Q: How does a binder grip a site where exposed aromatic rings and leucines lie among charged side chains and bare loop backbone? That is the problem posed by an HDIG domain-containing protein from Pseudobutyrivibrio.

The target sequence: MRVINVSEIKPGMILAEKLVSPRGQILAEAGASITAQQLLHASYYGIEQIAIQDEEEAIDKYYDEAPDEFIGETQSWRILNSKEFKEFKQAYNRCTDKLEAIITDFVERKVPINNDEIIDEIHMVFEKHSTGLGIMAMMLNIQELDASTFQHCVNVAIISRVCGGWIGITDETELDVLTMCGLYHDIGKSLVPHSILTKADKLTDEEFARMAEHPLLGYNLLLDAELDRRIKLAALQHHERNDGSGYPYGLTKDFISPFSKIVAITDVYDAMTADRCYRAGICPFEVIAQFQREDRAKYDQHILQVFLENIAESYISTGVLLSDGSRGIISMINKKSLSSPLIKLDDGSFVDLRERTELFIRACI

The starting minibinder: MKLDKDYKEFVKYLKEIFEDFGNDPEKFKKALKKYIDAIGSKNFKPIDPSGNTPIPPAKMKKRYYKFAKQLLKELE

The two are predicted to dock like this:
């Protein structure tokens, strides 16, 4: 093991220690081969030094086994280099800027909320992309160091609108309300002390009590806005769970608004994926596995199943690195085991992760 | 501590969702009874996969149990 500067790293070096983001999220596990995409993510997060294993032997093996065309043709590489993604990212950034202005002006200056421009921008994003799967693929390639609360809210808005379509909502007025449920769900954080909002460690009981106020604070802020009641309910309820294990009130499913049940899932999904920008060691199939390990009573099971199935389907044809160092693409999902897809390896053979339980997806490439 | 204000706020919130029961008081009372039973249970554990949100304090759970029982009495 030796520690080297990121500038000295070459594709094929093997991590001696797990690579973590500044916020503690695993970018790559120990023993993983370092990819060009992981180097991009490490540089993006300002990581300066990485611990690696046997430098000469690992470099030579990786370099000989990793064809350049495969790396250049992964789904992520194609998306990041496309005109379509550039346009999507520009629209996304405009949404984030508009939302920040709307919320700041409303909370600090009592300017009424006007959604016309941000909703129009979201409409254009959805008109330009033919499927919710395409939008989700674009979302997964948005990279942001220290992403803001407003970026999270735009993410949840877009993901919730996509999810609404997946569960069969076709009325544009209903989808607009659902989008706004996502946009404003965290508005109450404007009134939580910054030191609590940005704390990296677990909150004390007193700090949790202050953070746990943001749903009620958001609800009360939105009472002064002329918005659909479901938007203010989503602000209040997005941390409630169907079995009463949530907060602030411990509501059970009969007291949770249907759109709040969608936002509860999409909020958790975004929180679990937001700091990873698709670097090795963290992937959405682990997110799927974590949702499926939860008590079945916590989330609406129909919404969750539809959401997770479509998330998994969005990764078909995505390049992967398996835990044994082998490479391939996701060929098929299994609806009965969403975290364990069928992988087509680079040599043309197949691995069914339902049958090879010792293997897991280490990274999407 | 402003428990009467907190109770009124709790009730105001629950009235907002009453429309979801088609303005049917019997469906609302039935759901409220289920809520009282669930929140009184020792089996609830909050889950937050992000790891940044701690378990809510037990006294918040006890408070809302009292509020819900008080509301049920007022509806009967």
């Amino acid at each position: 093991m030796r520690v080297i500067n990121v500038s000295e790293i070459k594709p094929g070096m093997i991590l001696a220690e797990k690579l973590v983001s500044p916020r503690g999220q695993i970018l790559a596990e120990a023993g993983a081969s370092i990819t060009a995409q992981q180097l991009l993510h490490a540089s993006y997060y300002g990581i300066e030094q990485i611990a690696i294993q046997d430098e000469e032997e690992a470099i030579d093996k990786y370099y000989d086994e990793a064809p350049d065309e495969f790396i250049g043709e992964t789904q992520s590489w194609r998306i990041l280099n496309s005109k379509e993604f550039k346009e999507f990212k520009q629209a996304y950034n405009r949404c984030t800027d508009k939302l920040e202005a709307i919320i700041t002006d409303f909370v600090e200056r009592k300017v009424p909320i006007n959604n016309d421009e941000i909703i129009d921008e979201i409409h254009m994003v959805f008109e330009k992309h033919s499927t919710g799967l395409g939008i989700m693929a674009m979302m997964l390639n948005i990279q942001e160091l220290d992403a803001s609360t407003f970026q999270h809210c735009v993410n949840v808005a877009i993901i919730s609108r996509v999810c609404g379509g997946w569960i069969g909502i076709t009325d544009e007025t209903e989808l607009d309300v659902l989008t706004m449920c996502g946009l404003y769900h965290d508005i109450g954080k404007s009134l939580v002390p910054h030191s609590i909002l940005t704390k990296a460690d677990k909150l004390t009981d007193e700090e949790f009590a202050r953070m746990a106020e943001h749903p009620l604070l958001g609800y009360n802020l939105l009472l002064d806005a002329e918005l659909d009641r479901r938007i203010k309910l989503a602000a209040l309820q997005h941390h409630e769970r169907n079995d009463g294990s949530g907060y602030p009130y411990g509501l059970t499913k009969d007291f949770i608004s249907p759109f709040s049940k969608i936002v509860a899932i999409t909020d958790v999904y975004d929180a679990m994926t937001a700091d990873r920008c698709y670097r090795a060691g963290i992937c959405p199939f682990e997110v799927i596995a974590q949702f499926q390990r939860e008590d079945r009573a916590k989330y609406d099971q129909h919404i969750l199943q539809v959401f997770l199935e479509n998330i998994a389907e969005s990764y078909i044809s995505t390049g992967v690195l398996l835990s044994d160092g082998s490479r391939g693409i996701i060929s098929m999902i299994n609806k009965k085991s969403l975290s364990s897809p069928l992988i087509k390896l680079d040599d043309g053979s197949f691995v069914d992760l339902r049958e090879r339980t010792e293997l897991f997806i280490r990274a999407c490439i | 501590m402003k428990l009467d204000k907190d109770y009124k706020e709790f009730v105001k919130y629950l009235k907002e969702i009453f429309e979801d029961f088609g303005n049917d008081p019997e469906k609302f009372k039935k759901a409220l009874k289920k809520y009282i039973d669930a929140i009184g249970s020792k089996n609830f554990k909050p889950i937050d996969p992000s790891g940044n949100t701690p378990i809510p304090p037990a006294k918040m759970k006890k408070r809302y149990y009292k509020f819900a029982k008080q509301l049920l009495k007022e509806l009967e």

A: It has to cover greasy surfaces without leaving buried polar groups unpaired. All structures and effects here come from computation, not from experiment. The binder's residues run from 1 to 76, and higher numbers belong to the target.

Q: The first round puts histidine in place of Tyr13, in helix 1. What happens?

A: Tyr13 lies against the target's Leu236, Tyr249 and Leu251 and hydrogen-bonds to Gln237. The change is predicted to boost binding and is kept. His13 touches Tyr219, Leu236 and Tyr249 and hydrogen-bonds to Tyr249, so a smaller polar ring may suit this tyrosine-lined spot.

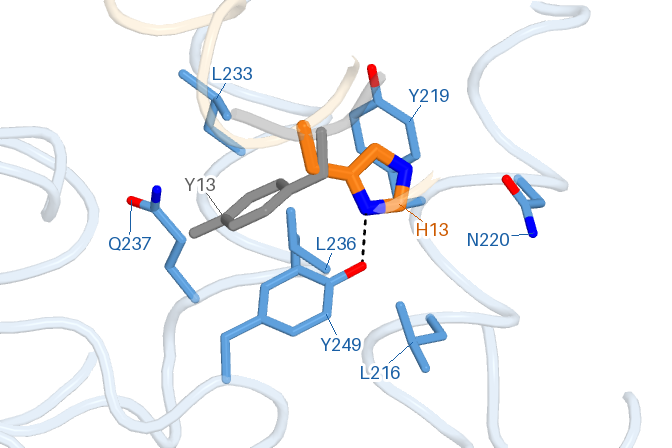
Histidine (orange) in place of Tyr13 (gray), with target residues including Tyr219, Gln237 and Tyr249 in blue. These views use one predicted model apiece and draw its polar contacts as dashes; a bond that most other predictions lack is treated as absent in the text.

Q: What about glutamate in place of Thr53 and leucine in place of Pro57, in helix 3?

A: Thr53 grazes target Phe208, while Pro57 has no lasting contact. Predicted to boost binding, the pair joins the running best. The binder shifts, Leu57 meets Tyr247, His13 hydrogen-bonds to Asn220, and Glu16 forms a salt bridge with Arg229. Glu53 finds no partner. Covering Tyr247 plausibly helps, though neither change is tested alone.

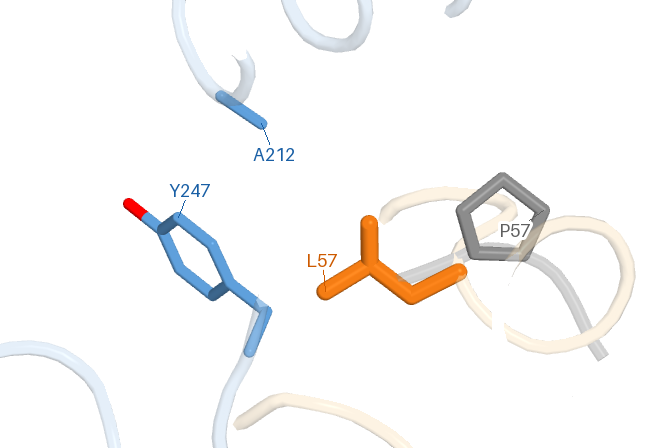
Leucine in place of Pro57, with target Ala212 and Tyr247.

Q: And leucine in place of Glu16, with isoleucine in place of Ala31 in helix 2?

A: Besides its salt bridge, Glu16 touches Tyr219 and has a backbone hydrogen bond with Arg229; Ala31 brushes Phe255. This round is predicted to diminish binding and is dropped. Ile31 rests on Phe255, but the binder's Phe21 and Lys34 lose that ring, and leucine cannot keep the salt bridge. Either loss could matter.

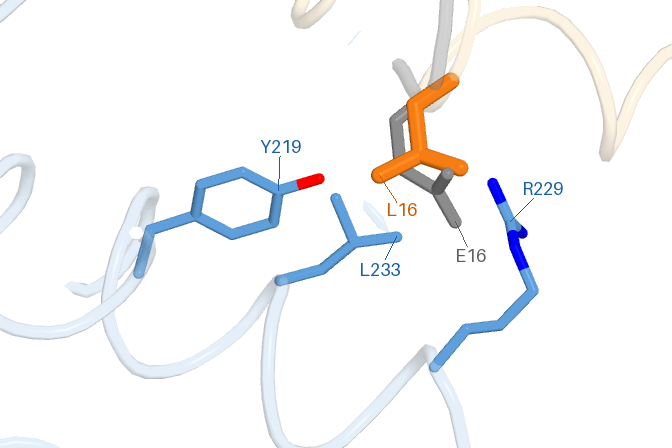
Leucine in place of Glu16, with target Tyr219, Arg229 and Leu233.

Q: What does asparagine in place of Ile55 do?

A: Ile55, in helix 3, has no stable hold on the target. Predicted binding stays about level, so the running best stands. Asn55 also lacks a partner, which may explain the tolerance, although the Glu16 salt bridge disappears.

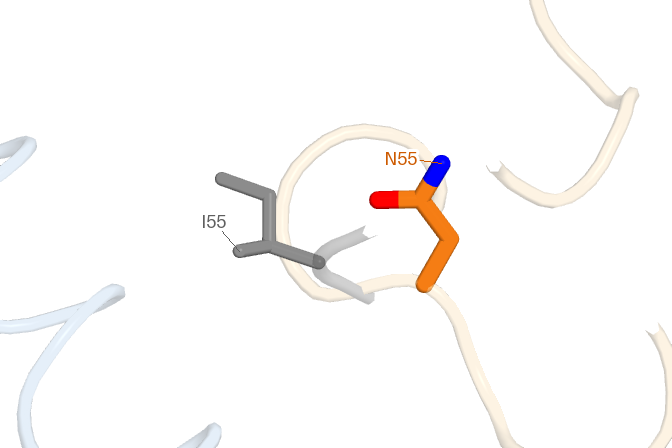
Asparagine in place of Ile55, with the old binder overlaid on the new pose.

Q: How about asparagine in place of Pro46 and tyrosine in place of Ile47?

A: Neither loop residue engages the target steadily in the running best. Binding is predicted to be essentially unchanged, and the pair is left behind. The replacements make no lasting contact either, so the added ring apparently has nothing to cover.

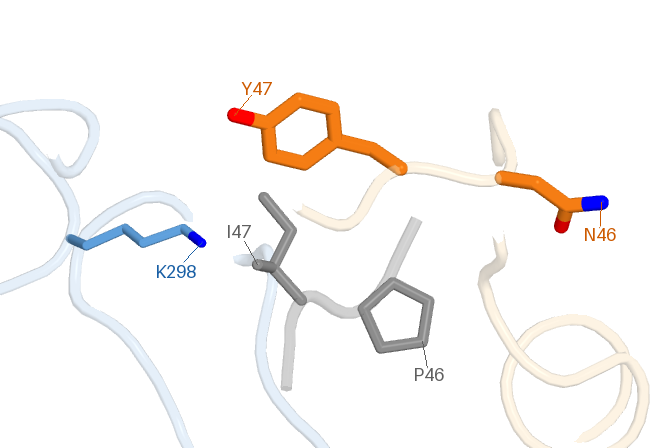
Asparagine in place of Pro46 and tyrosine in place of Ile47, old and new overlaid, with target Lys298.

Q: Helix 3 now takes serine in place of Pro54, valine in place of Ile55 and phenylalanine in place of Lys61. With what result?

A: Of the three, only Lys61 holds the target, by a hydrogen bond to the Gly244 backbone. Together the changes are predicted to boost binding, and all carry forward. Phe61 lies on Gly250, Ser54 skims Phe208 and Val55 skims Asp205, while Ala31, Lys42 and Pro49 gain contacts. Glycine leaves room for a ring to approach the backbone, but the credit cannot be divided.

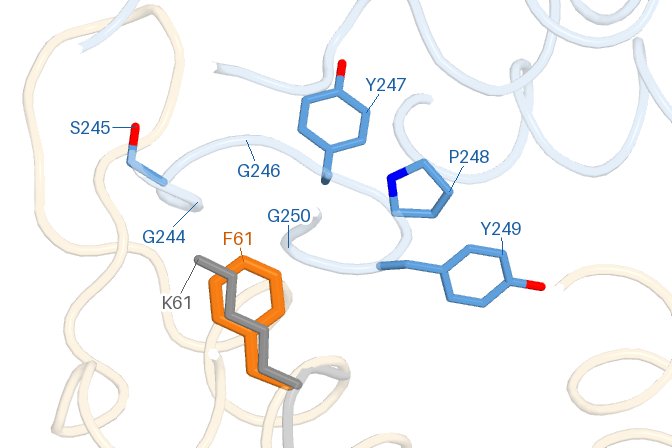
Phenylalanine in place of Lys61, with target residues Gly244 through Gly250.

Q: What follows from asparagine in place of Asp20 and methionine in place of Asn23?

A: Asp20, in helix 1, and Asn23, in the next loop, have no regular partners. The pair is predicted to diminish binding sharply and is discarded. Asn20 reaches Leu233 and Met23 grazes Asp254, but Glu16 loses both bonds to Arg229 and Ile17 leaves Leu236. Those losses may outweigh the gains.

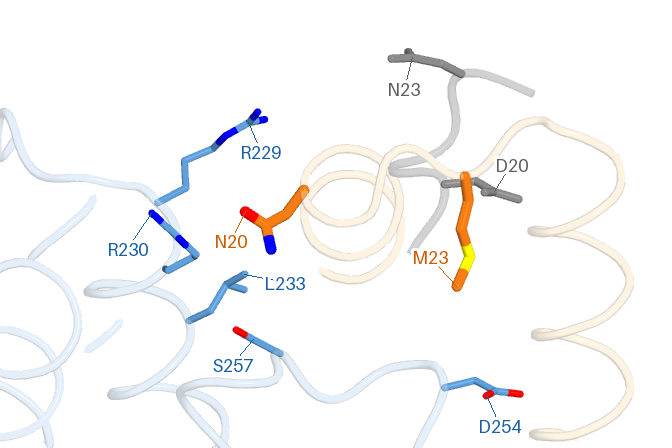
Asparagine in place of Asp20 and methionine in place of Asn23, old and new overlaid, with target Arg229, Leu233 and Asp254.

Q: Suppose those same changes come with lysine in place of Phe61?

A: That removes the ring from Gly250. The trio is predicted to diminish binding relative to the running best, though less severely, and is not kept. Lys61 regains its bond to Gly244, and Asn20 and Met23 make fuller contact, perhaps softening the blow. The same Glu16 and Ile17 contacts vanish.

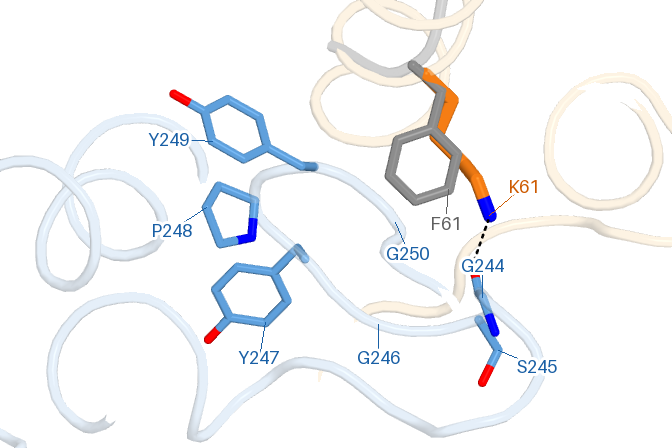
Lysine in place of Phe61, with target residues Gly244 through Gly250.

Q: What of glycine in place of Phe10 and tryptophan in place of Asp48?

A: Phe10, in helix 1, leans on target Tyr249, and the loop's Asp48 on Phe208. These changes are predicted to diminish binding greatly and are rejected. No reliable bound arrangement emerges, so the new contacts are unknown. Glycine removes a ring and may loosen the helix, while tryptophan could crowd the loop.

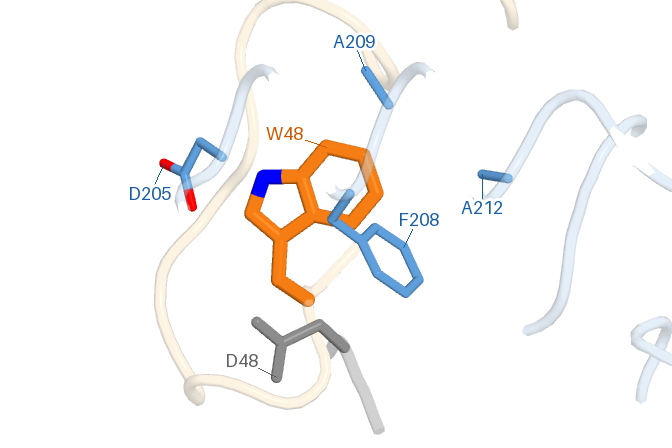
Tryptophan in place of Asp48, with target Asp205, Phe208 and Ala209.

Q: And lysine in place of Glu19, with valine in place of Pro56?

A: Glu19, in helix 1, lacks a steady partner; Pro56, in helix 3, sits against Asp205, Phe208 and Ala209. The combination is predicted to boost binding and becomes the running best. Val56 keeps those neighbors, and Lys19 touches Arg229 despite their like charges. The contacts do not explain the gain.

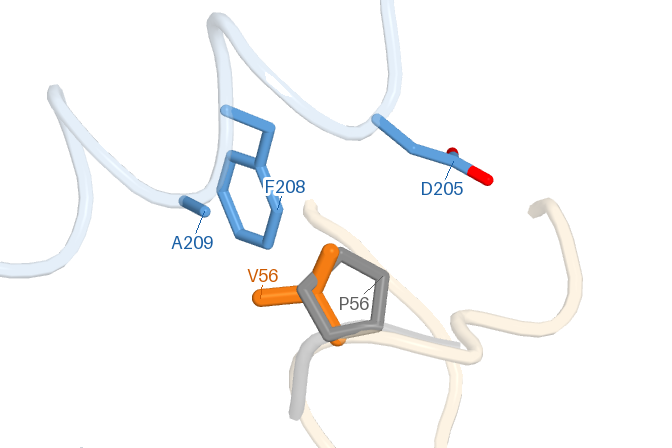
Valine in place of Pro56, with target Asp205, Phe208 and Ala209.

Q: How do tyrosine in place of Phe10, tyrosine in place of Lys19 and leucine in place of Asp48 fare?

A: The old residues touch Tyr249, Arg229 and Phe208, respectively. The running best stays, since this set is predicted to diminish binding steeply. Each replacement retains its partner, yet Ile17 loses Leu236 and Tyr249, and Lys34 loses Phe255. Added bulk may disturb nearby packing, but no single change can be blamed.

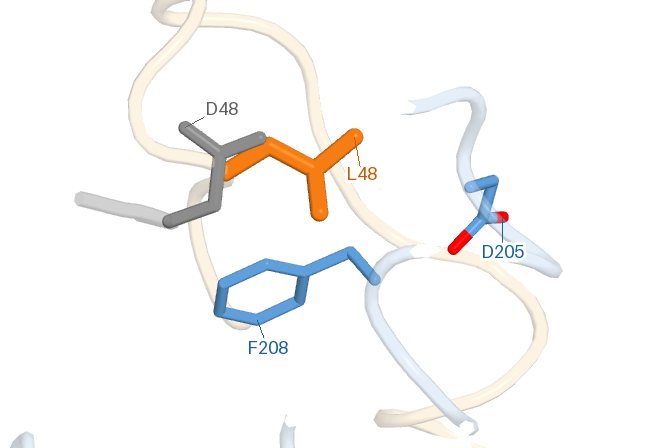
Leucine in place of Asp48, with target Asp205 and Phe208.

Q: What happens with glutamine in place of each of Lys19, Tyr35 and Ala38?

A: Lys19 touches Arg229. In helix 2, Tyr35 covers Leu251 and Phe255 and hydrogen-bonds to the Tyr249 backbone, while Ala38 just reaches Thr252. The glutamines are predicted to diminish binding and are set aside. Gln35 hydrogen-bonds to Gly250 and Thr252, Gln38 meets Thr252 and Gln19 stays on Arg229. These contacts seemingly cannot repay the lost ring, the Glu16 salt bridge and the His13 bond to Asn220.

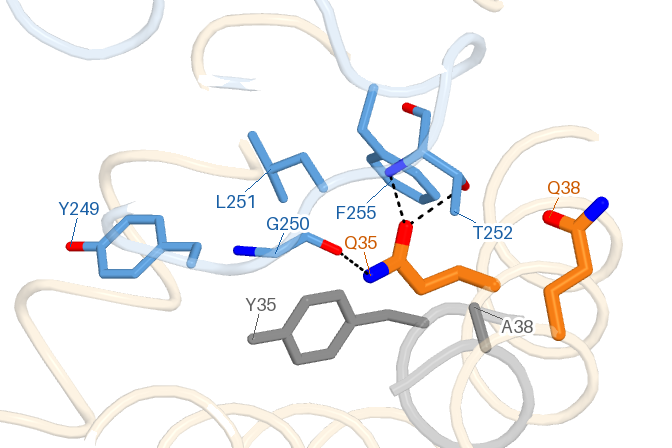
Glutamine in place of Tyr35 and Ala38, with target Tyr249, Thr252 and Phe255.

Q: What about serine in place of Gly51?

A: This loop glycine makes no persistent target contact. On its own, the change is predicted to boost binding, and it is adopted. Ser51 has no partner either, but neighboring Asn52 now touches Asp205 and hydrogen-bonds to the Leu203 backbone, as Asp48 and Pro49 leave Phe208. Being less flexible than glycine, serine may favor a different loop shape.

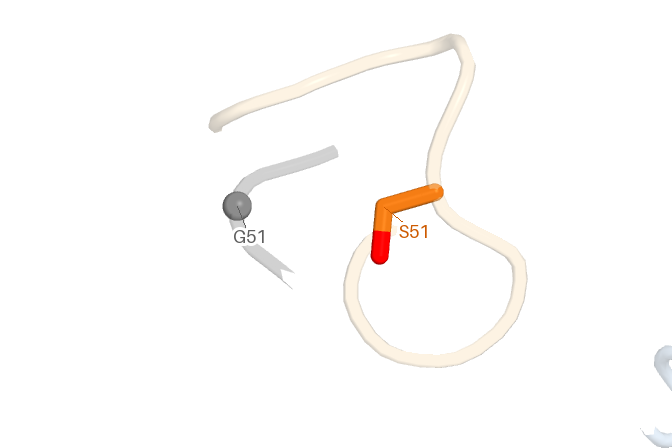
Serine in place of Gly51, with the old binder overlaid on the new pose.

Q: And asparagine in place of both Asp20 and Lys42, plus lysine in place of Phe61?

A: By now Asp20 forms a salt bridge with Arg229, the loop's Lys42 bonds to the Gly244 backbone, and Phe61 covers Ser245, Gly246 and Gly250. Predicted binding hardly moves, and the running best is retained. Asn42 lets go and Asn20 only brushes Arg229, but Lys61 takes up the Gly244 bond, possibly compensating.

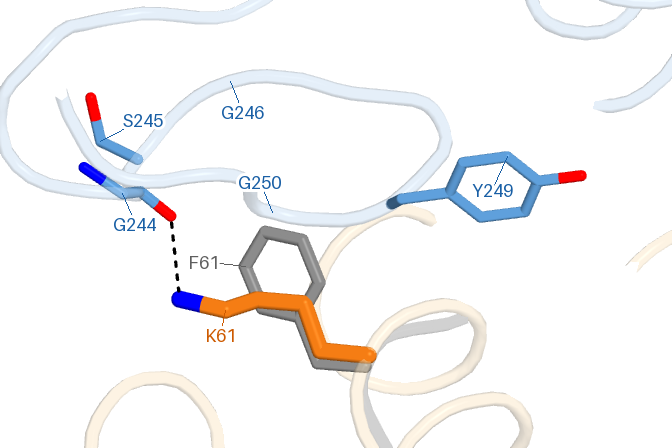
Lysine in place of Phe61, with target Gly244, Ser245, Gly246 and Gly250.

Q: What does asparagine in place of Asp20 do alone?

A: It removes the charge paired with target Arg229. The prediction is for much the same binding, so Asp20 stays. Asn20 hydrogen-bonds to that arginine, apparently an adequate substitute. This casts suspicion on Met23 in the earlier losses, although the surrounding design has since changed.

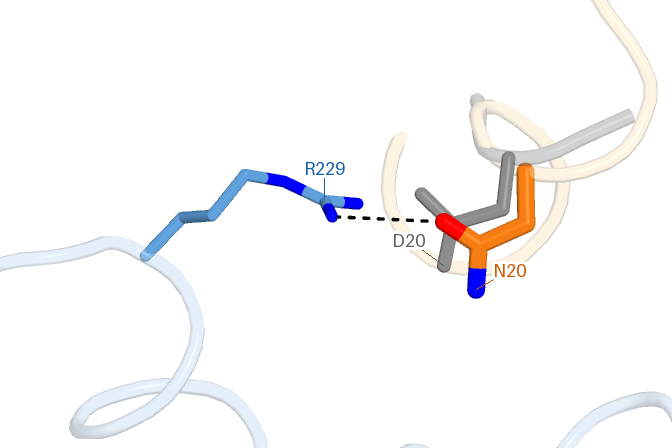
Asparagine in place of Asp20, with target Arg229.

Q: Which design comes out best overall?

A: The one completed by Ser51, which also carries His13, Lys19, Glu53, Ser54, Val55, Val56, Leu57 and Phe61. Together these are predicted to boost binding greatly over the start, with a confidently modelled interface.

Its sequence: MKLDKDYKEFVKHLKEIFKDFGNDPEKFKKALKKYIDAIGSKNFKPIDPSSNESVVLAKMFKRYYKFAKQLLKELE

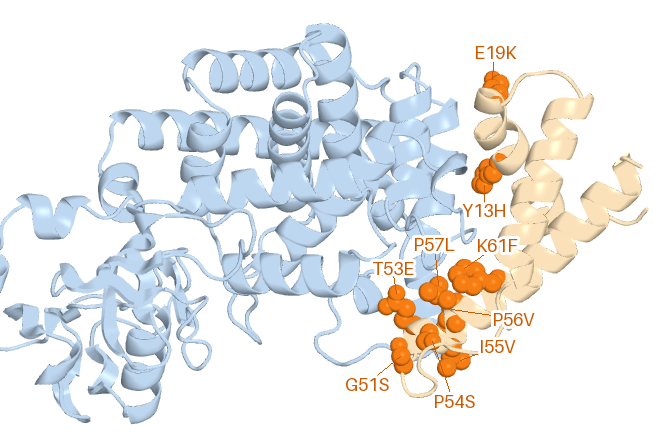
The final complex, with the target pale blue, the binder pale orange and side chains that differ from the start as orange spheres.

Q: So what does this target want from a binder?

A: The predictions favor a hydrophobic face over the target's Tyr249, Leu251 and Phe255, built from the binder's Phe10, Ile17, Phe18, Phe21, Tyr35 and Tyr64. Around it they favor polar partners: histidine at 13 for Asn220 and Tyr249, glutamate at 16 and aspartate or asparagine at 20 for Arg229, and lysine at 34 beside Asp254. The preferred design also has serine at 51 and nonpolar side chains at 56 and 57, against Phe208 and Tyr247, while 61 can take phenylalanine or, in some settings, lysine.

They disfavor combinations that strip the ring from 10 or 35, remove the charge at 16, put methionine at 23 or place a large hydrophobic residue at 48. Each warning rests on grouped changes, and several of those groups pull Ile17 off Leu236, so a new contact is best judged alongside whatever it displaces.